Side-chain changes in a minibinder against a MATH domain-containing protein

The target is a MATH domain-containing protein from Araneidae.

Target sequence: MAASSSSNMGEVQRLVIDKKETLTGHDVIYSFAVHRLVTKETWSFALDYNTGCIIVPTSWSFGIFYEKVPETSELSCSITLKRTDNRENSVMVFALVSFSDVNGRVARFSEAVCSGTMFAGDEKQGSISNRDKSELFNQELIVRISISIQECHVIKEL

Starting binder sequence: SLIRILRSLHKRYKNKDISDEERRRVADEMFRILKILLSRGYIPRSEENMELLFQVRVARYEV

Folding the sequences together gives this model.
Amino acid sequence: MAASSSSNMGEVQRLVIDKKETLTGHDVIYSFAVHRLVTKETWSFALDYNTGCIIVPTSWSFGIFYEKVPETSELSCSITLKRTDNRENSVMVFALVSFSDVNGRVARFSEAVCSGTMFAGDEKQGSISNRDKSELFNQELIVRISISIQECHVIKEL
Amino acid sequence: SLIRILRSLHKRYKNKDISDEERRRVADEMFRILKILLSRGYIPRSEENMELLFQVRVARYEV
């Protein structure tokens, strides 16, 4: 399965995309490896996502911007999620980002970074600041991006 | 009650000191309880409750 890519996809390895349909919407999880993030002052990743919903199809532009914050010595991720279709229906949106090592030990960046009701053309931004596990960023990290688009359909028997 | 149990589990879930295995077990239980409460209308489908449902659902996908 192929994913839409952006300018920084060349550093991304072993991209896995898992799509699931829920009773009222769609989840997608992107998992991939990033090498030696600690050696970078900044890093970015972007993707385009289309739900393919038969009832209310929506499309999205998602971006991560990583940086070391000089004032606090924290590692910070800025997240942007933009709805790019033109349908009039609103949907409820959630996005999570997490980092783990190759053994599955989680650095605990996984928080809801964008959430809420979104109409066509809306954009939401979120951020994560986390000081823990800086040693994990000296190695290969698994990045996991989970996006949920809900209320685009209803499967009866809730 | 299930709502009180859910609140206790949620507090434990947020504890940064629990192991990844314990966090997964807590998420599994939270997911089951949230589905019951939401499906029966005992809690609203608010942004907060749906976000929590999403968080615990995602924690289960990689099992």

Every structure and outcome here comes from computation, and none from measurement.

Step 1 changes the starting binder, the first working design, by R57F. The variant's affinity is estimated to be lower than that of the working design. Binder R57, on helix 3, forms a salt bridge with target D27, hydrogen-bonds to target S148 and rests against target T22. The variant has no reliable pose, but a phenyl ring can supply neither polar interaction, which is the likely cost.

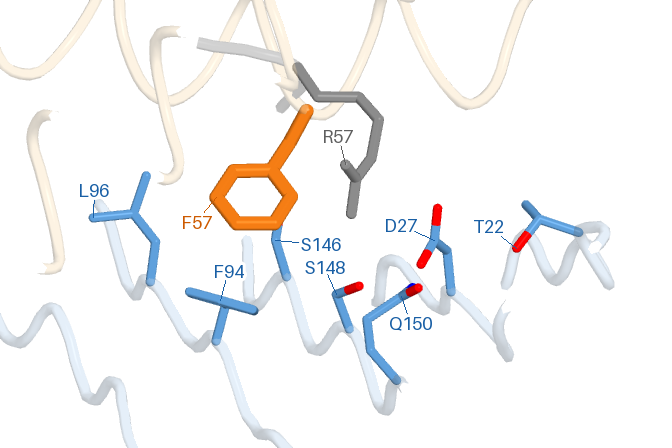
R57F near target T22, D27 and S148, with the old side chain in gray, the new one in orange and target residues in blue. The close-ups each come from a single predicted structure, whose polar contacts are dashed; only those that persist from model to model count as bonds in the text.

Step 2 is R57L, and predicted binding is greatly weakened relative to the working design. The binder again cannot be placed with confidence. Aliphatic and aromatic replacements both lose ground, suggesting that the site by target D27 needs arginine's charge and hydrogen bonding more than hydrophobic bulk.

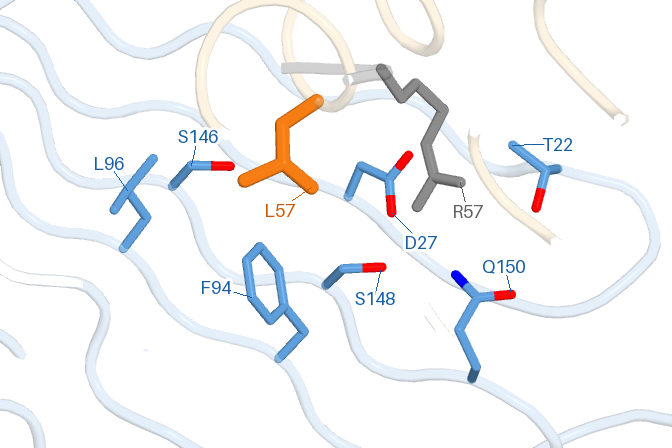
R57L with target T22, D27, S148 and Q150.

Step 3 is E51W. The computed verdict is neutral for binding. Binder E51, on helix 3, lies against target F94 and A112. Tryptophan keeps both and reaches target S115. The pose shifts, adding packing between binder R57 and target D27 and a hydrogen bond from the backbone of binder Y61 to target R144. These extra contacts bring no clear benefit, and the change is not kept.

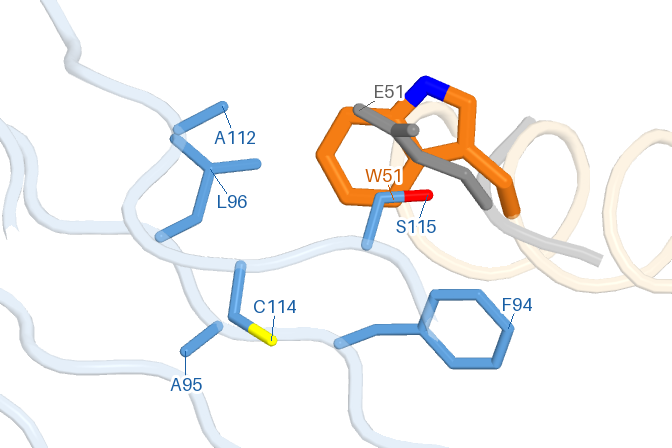
E51W with target F94, A112 and S115.

In step 4, the F54L variant's affinity is estimated to be far below that of the working design. Binder F54 extends from helix 3 across the target's strands, touching F94, A95, L96, S146, I147 and S148. With leucine, no dependable pose emerges. The smaller side chain probably cannot cover the surface that the flat ring spans.

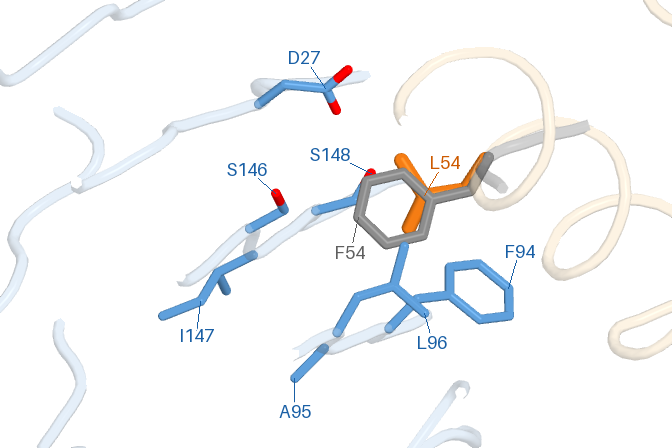
F54L laid onto the earlier design's pose, with target F94, L96, S146 and S148.

Step 5 is V58Q, and binding is predicted to weaken sharply. Binder V58, one helical turn beyond F54, sits against target L96 and S146. The variant's placement is uncertain, so its contacts cannot be read, but a longer, polar amide may be a poor partner for target L96.

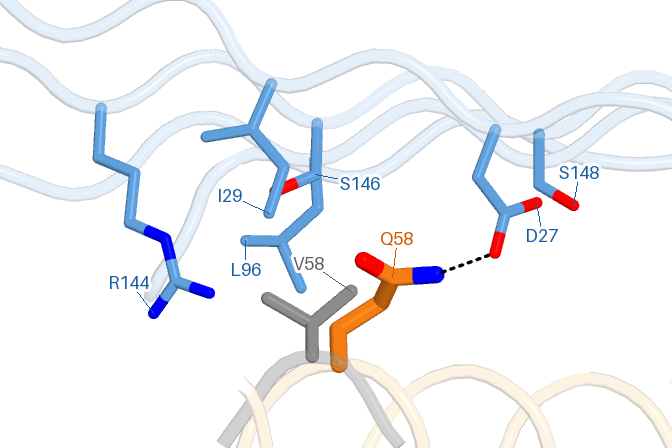
V58Q with target I29, L96 and S146.

Step 6 is E51L. The computed verdict is strongly stabilizing for binding. Leucine touches the same target residues as glutamate, F94 and A112, but puts no charge against these nonpolar side chains. Since tryptophan brings no gain here, size and shape probably matter along with removing the charge. The pose shifts, and binder D20, E47 and F54 gain contact with target F109, F94 and D27, respectively. E51L enters the working design.

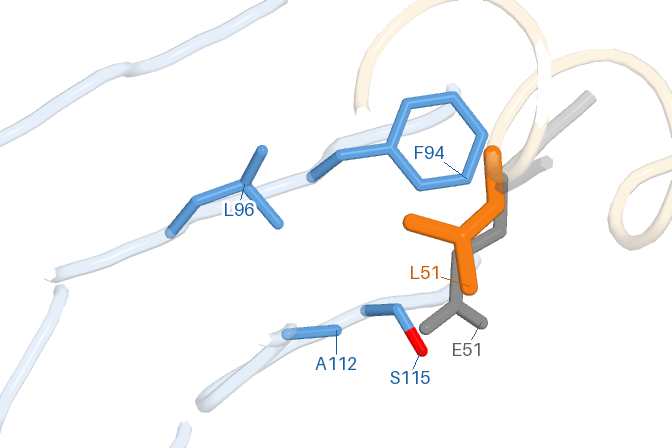
E51L with target F94, L96 and A112.

In step 7, the Q55L variant's affinity is estimated to be much lower than that of the new working design. Binder Q55, on helix 3, touches target L96 in the starting complex but now hydrogen-bonds to the backbone of target S110. Leucine's side chain cannot make that bond, a plausible reason for the loss, although the variant gives no trustworthy pose to inspect.

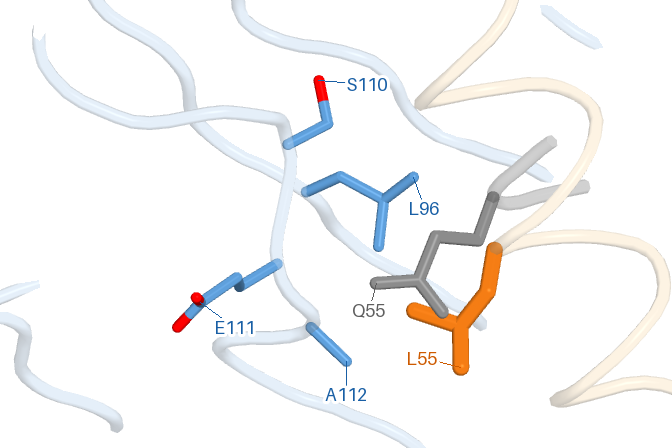
Q55L laid onto the earlier design's pose, with target L96, S110 and A112.

Step 8 is Q55M, and modelled binding falls far short of the working design. Methionine has roughly glutamine's length and flexibility, yet it too leaves the binder's position unresolved. Taken with Q55L, this points to the amide and its bond to the target S110 backbone as the useful feature.

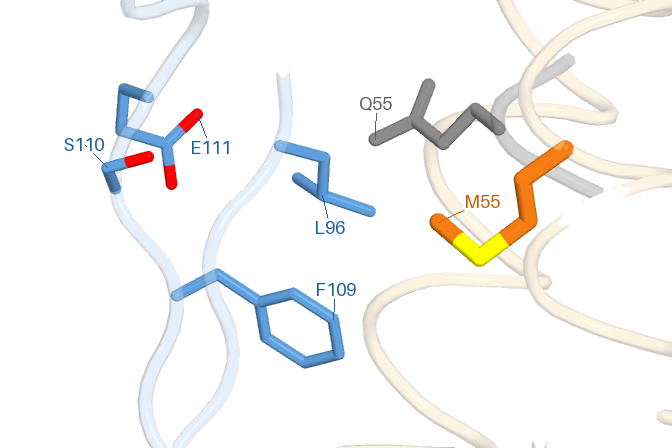
Q55M with target L96, F109 and S110.

Step 9 is V58M. The predicted verdict is destabilizing for binding. Methionine retains valine's contacts with target L96 and S146 and extends to target I29, while binder F54 loses contact with target D27. The longer side chain may disturb the seating of the neighboring ring.

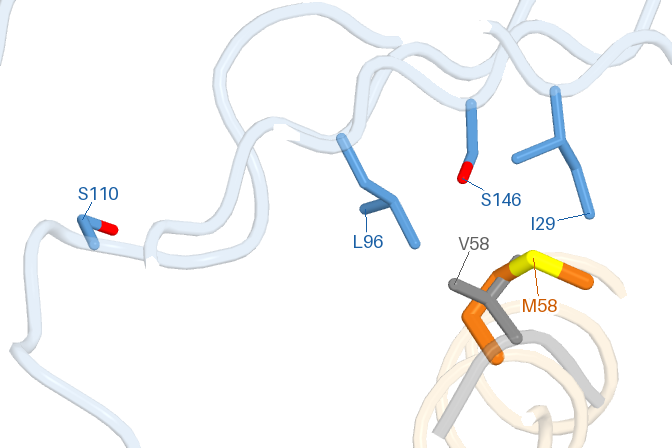
V58M with target I29, L96 and S146.

In step 10, the L51F variant's estimated affinity is far lower than the working design's. Phenylalanine stays against target F94 but trades target A112 for L96. Binder D20 also leaves target F109, and binder E62 loses a hydrogen bond to target S110. Read alongside E51W, this suggests that an aromatic ring fits position 51 less well than leucine does.

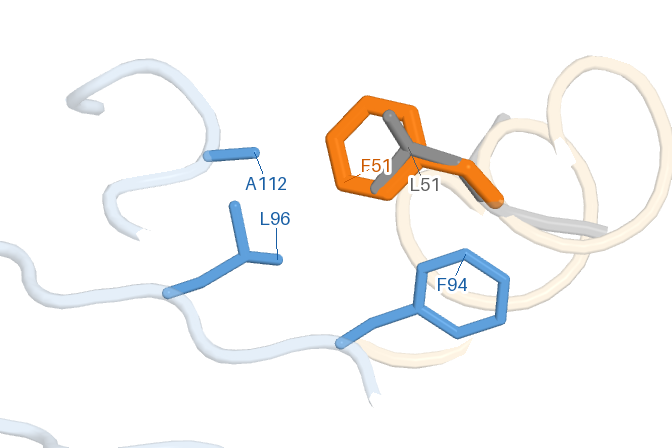
L51F with target F94, L96 and A112.

Step 11 is E47V, and predicted binding is much weaker than in the working design. Binder E47, early in helix 3, lies along target M92 and F94 and hydrogen-bonds to target S115. The valine variant cannot be positioned reliably. Its short, nonpolar side chain lacks both glutamate's reach and its hydrogen-bond acceptor, and either could matter.

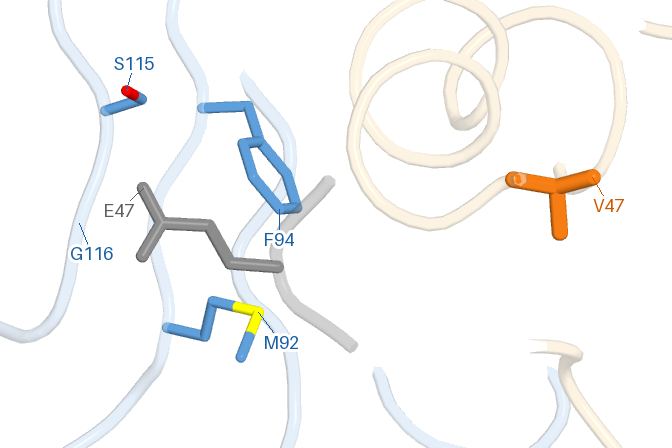
E47V laid onto the earlier design's pose, with target M92, F94, S115 and G116.

Step 12 is F54H. The computed verdict is strongly destabilizing for binding. Histidine still meets target F94, L96 and S148 but gives up target D27, S146 and I147. Binder Q55 takes over from V58 against target L96, and binder D20 parts from target F109. A smaller, more polar ring appears unable to stand in for phenylalanine.

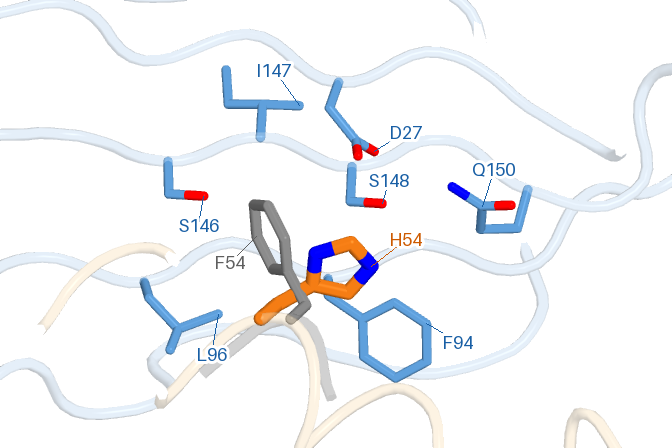
F54H with target D27, F94, L96, S146, I147 and S148.

In step 13, the V58T variant's affinity is estimated to lie far below the working design's. Threonine is close to valine in shape and keeps the contacts with target L96 and S146. Elsewhere, binder Q55 gains target L96 and binder D20 loses target F109. The likely penalty is a hydroxyl partly buried where a methyl group sat, consistent with the result for polar glutamine.

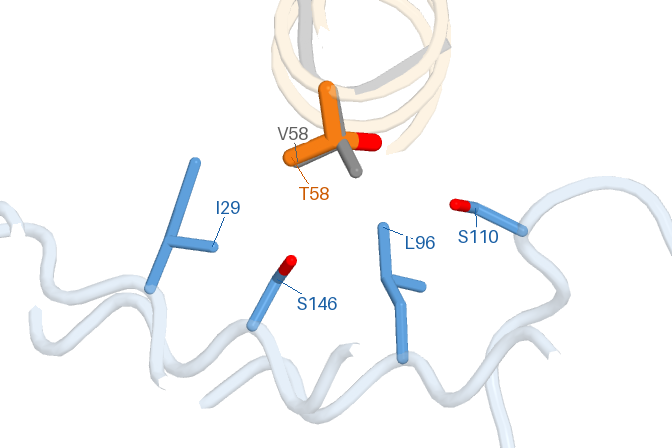
V58T with target I29, L96, S110 and S146.

Step 14 is F54I, and computed binding drops steeply from the working design. Like histidine, isoleucine reaches only target F94, L96 and S148, and binder Q55 again replaces V58 against target L96. Hydrophobicity alone seems insufficient: the leucine, histidine and isoleucine results all fit a need for a broad, nonpolar ring.

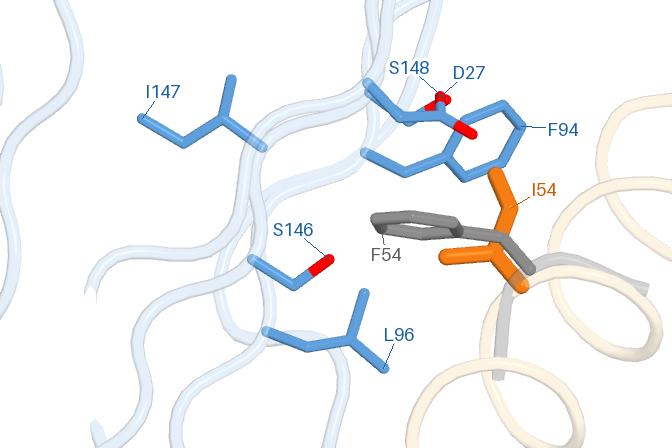
F54I with target F94, L96, S146, I147 and S148.

Step 15 is E62F. The predicted verdict is neutral for binding. Binder E62, in the loop after helix 3, starts out in a salt bridge with target R144, but in the working design it hydrogen-bonds to target S98 and S110 and touches target F109. Phenylalanine leans on target R144 instead, while binder Q55 gains target L96 and binder D20 loses target F109. Gains and losses may cancel, and the change is not kept.

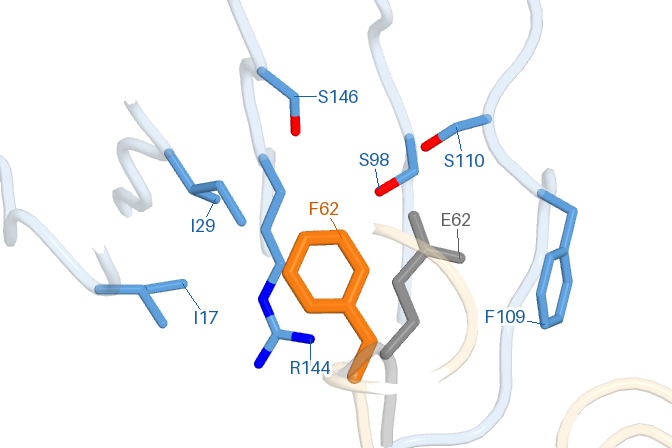
E62F with target S98, F109, S110 and R144.

In step 16, the E62V variant's affinity is estimated to be higher than that of the working design. Valine gives up glutamate's hydrogen bonds and only grazes target G104 and R144, so its own contacts do not explain the gain. The benefit may come from a shift in pose, which brings binder Y13, I43 and M50 against target F109, T24 and E151, respectively. In exchange, binder D20 leaves target F109, binder V58 leaves target L96, and binder R45 loses its hydrogen bond to target T24. E62V joins E51L in the working design.

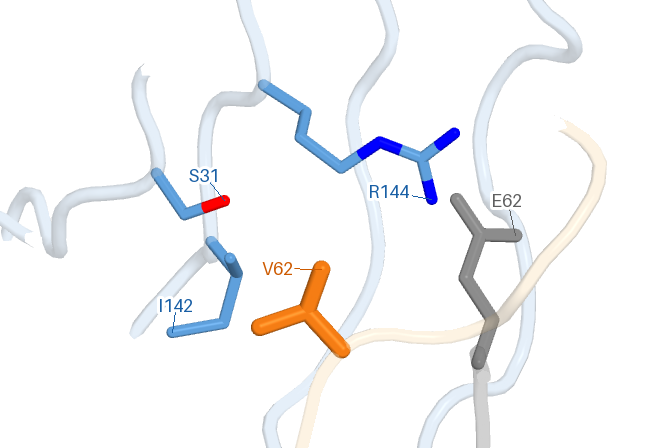
E62V with the old binder laid onto the new pose, beside target S31, I142 and R144.

Step 17 is E47K, and predicted binding is greatly weakened relative to the working design. Lysine touches target S115 without hydrogen-bonding to it and no longer lies along target M92 and F94. As the pose moves, binder Q55 and V58 meet target L96 and binder Y61 meets target K20, but binder I43 and M50 lose target T24 and E151. As with valine, the loss of glutamate's combined packing and hydrogen bond is a likely cause.

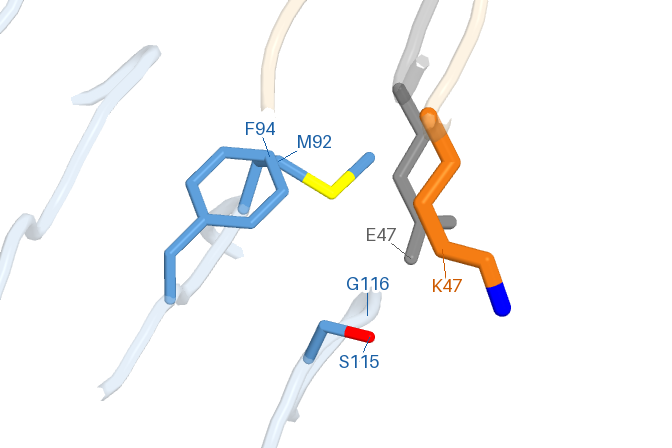
E47K with target M92, F94, S115 and G116.

The best design carries E51L and E62V. Its interface is modelled with confidence, and it is predicted to bind far better than the starting binder.

Final binder sequence: SLIRILRSLHKRYKNKDISDEERRRVADEMFRILKILLSRGYIPRSEENMLLLFQVRVARYVV

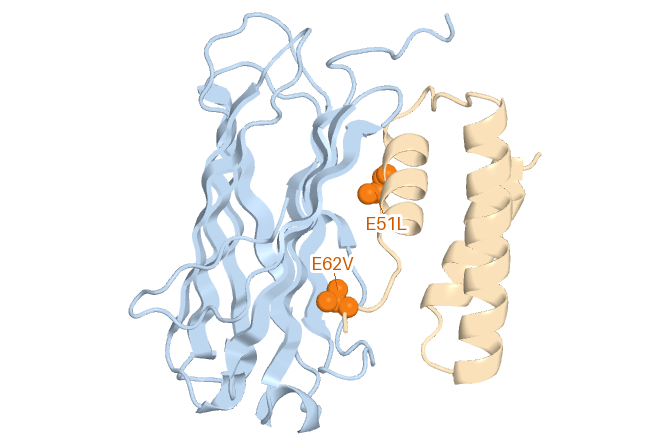
The whole final complex, with the target in pale blue, the binder in pale orange and the side chains changed by E51L and E62V as orange spheres.

The predictions favor a helix laid across the target's strands, with closely fitted nonpolar side chains at its center. Binder position 54 does best with phenylalanine, which spans target F94, L96 and S146 through S148. Position 51 prefers leucine to a charged or aromatic residue against target F94 and A112. Position 58 prefers compact, nonpolar valine, which ends up against target I29. Binder M50 adds packing on target M92, F94 and E151, binder I43 meets target T24, and binder Y13, K14 and R23 gather at target F109, though none of these is tested by a change.

Around that center, the predictions favor specific polar partners: binder R57 for target D27 and S148, and binder E47 for target S115. Glutamine is also preferred at binder position 55, although its bond to the target S110 backbone is not among the final design's contacts. At loop position 62, valine is favored despite making little contact. The changes to avoid are hydrophobic replacements at binder positions 47, 55 and 57, charge reversal at 47, aromatic bulk at 51, smaller side chains at 54, and polar or longer ones at 58.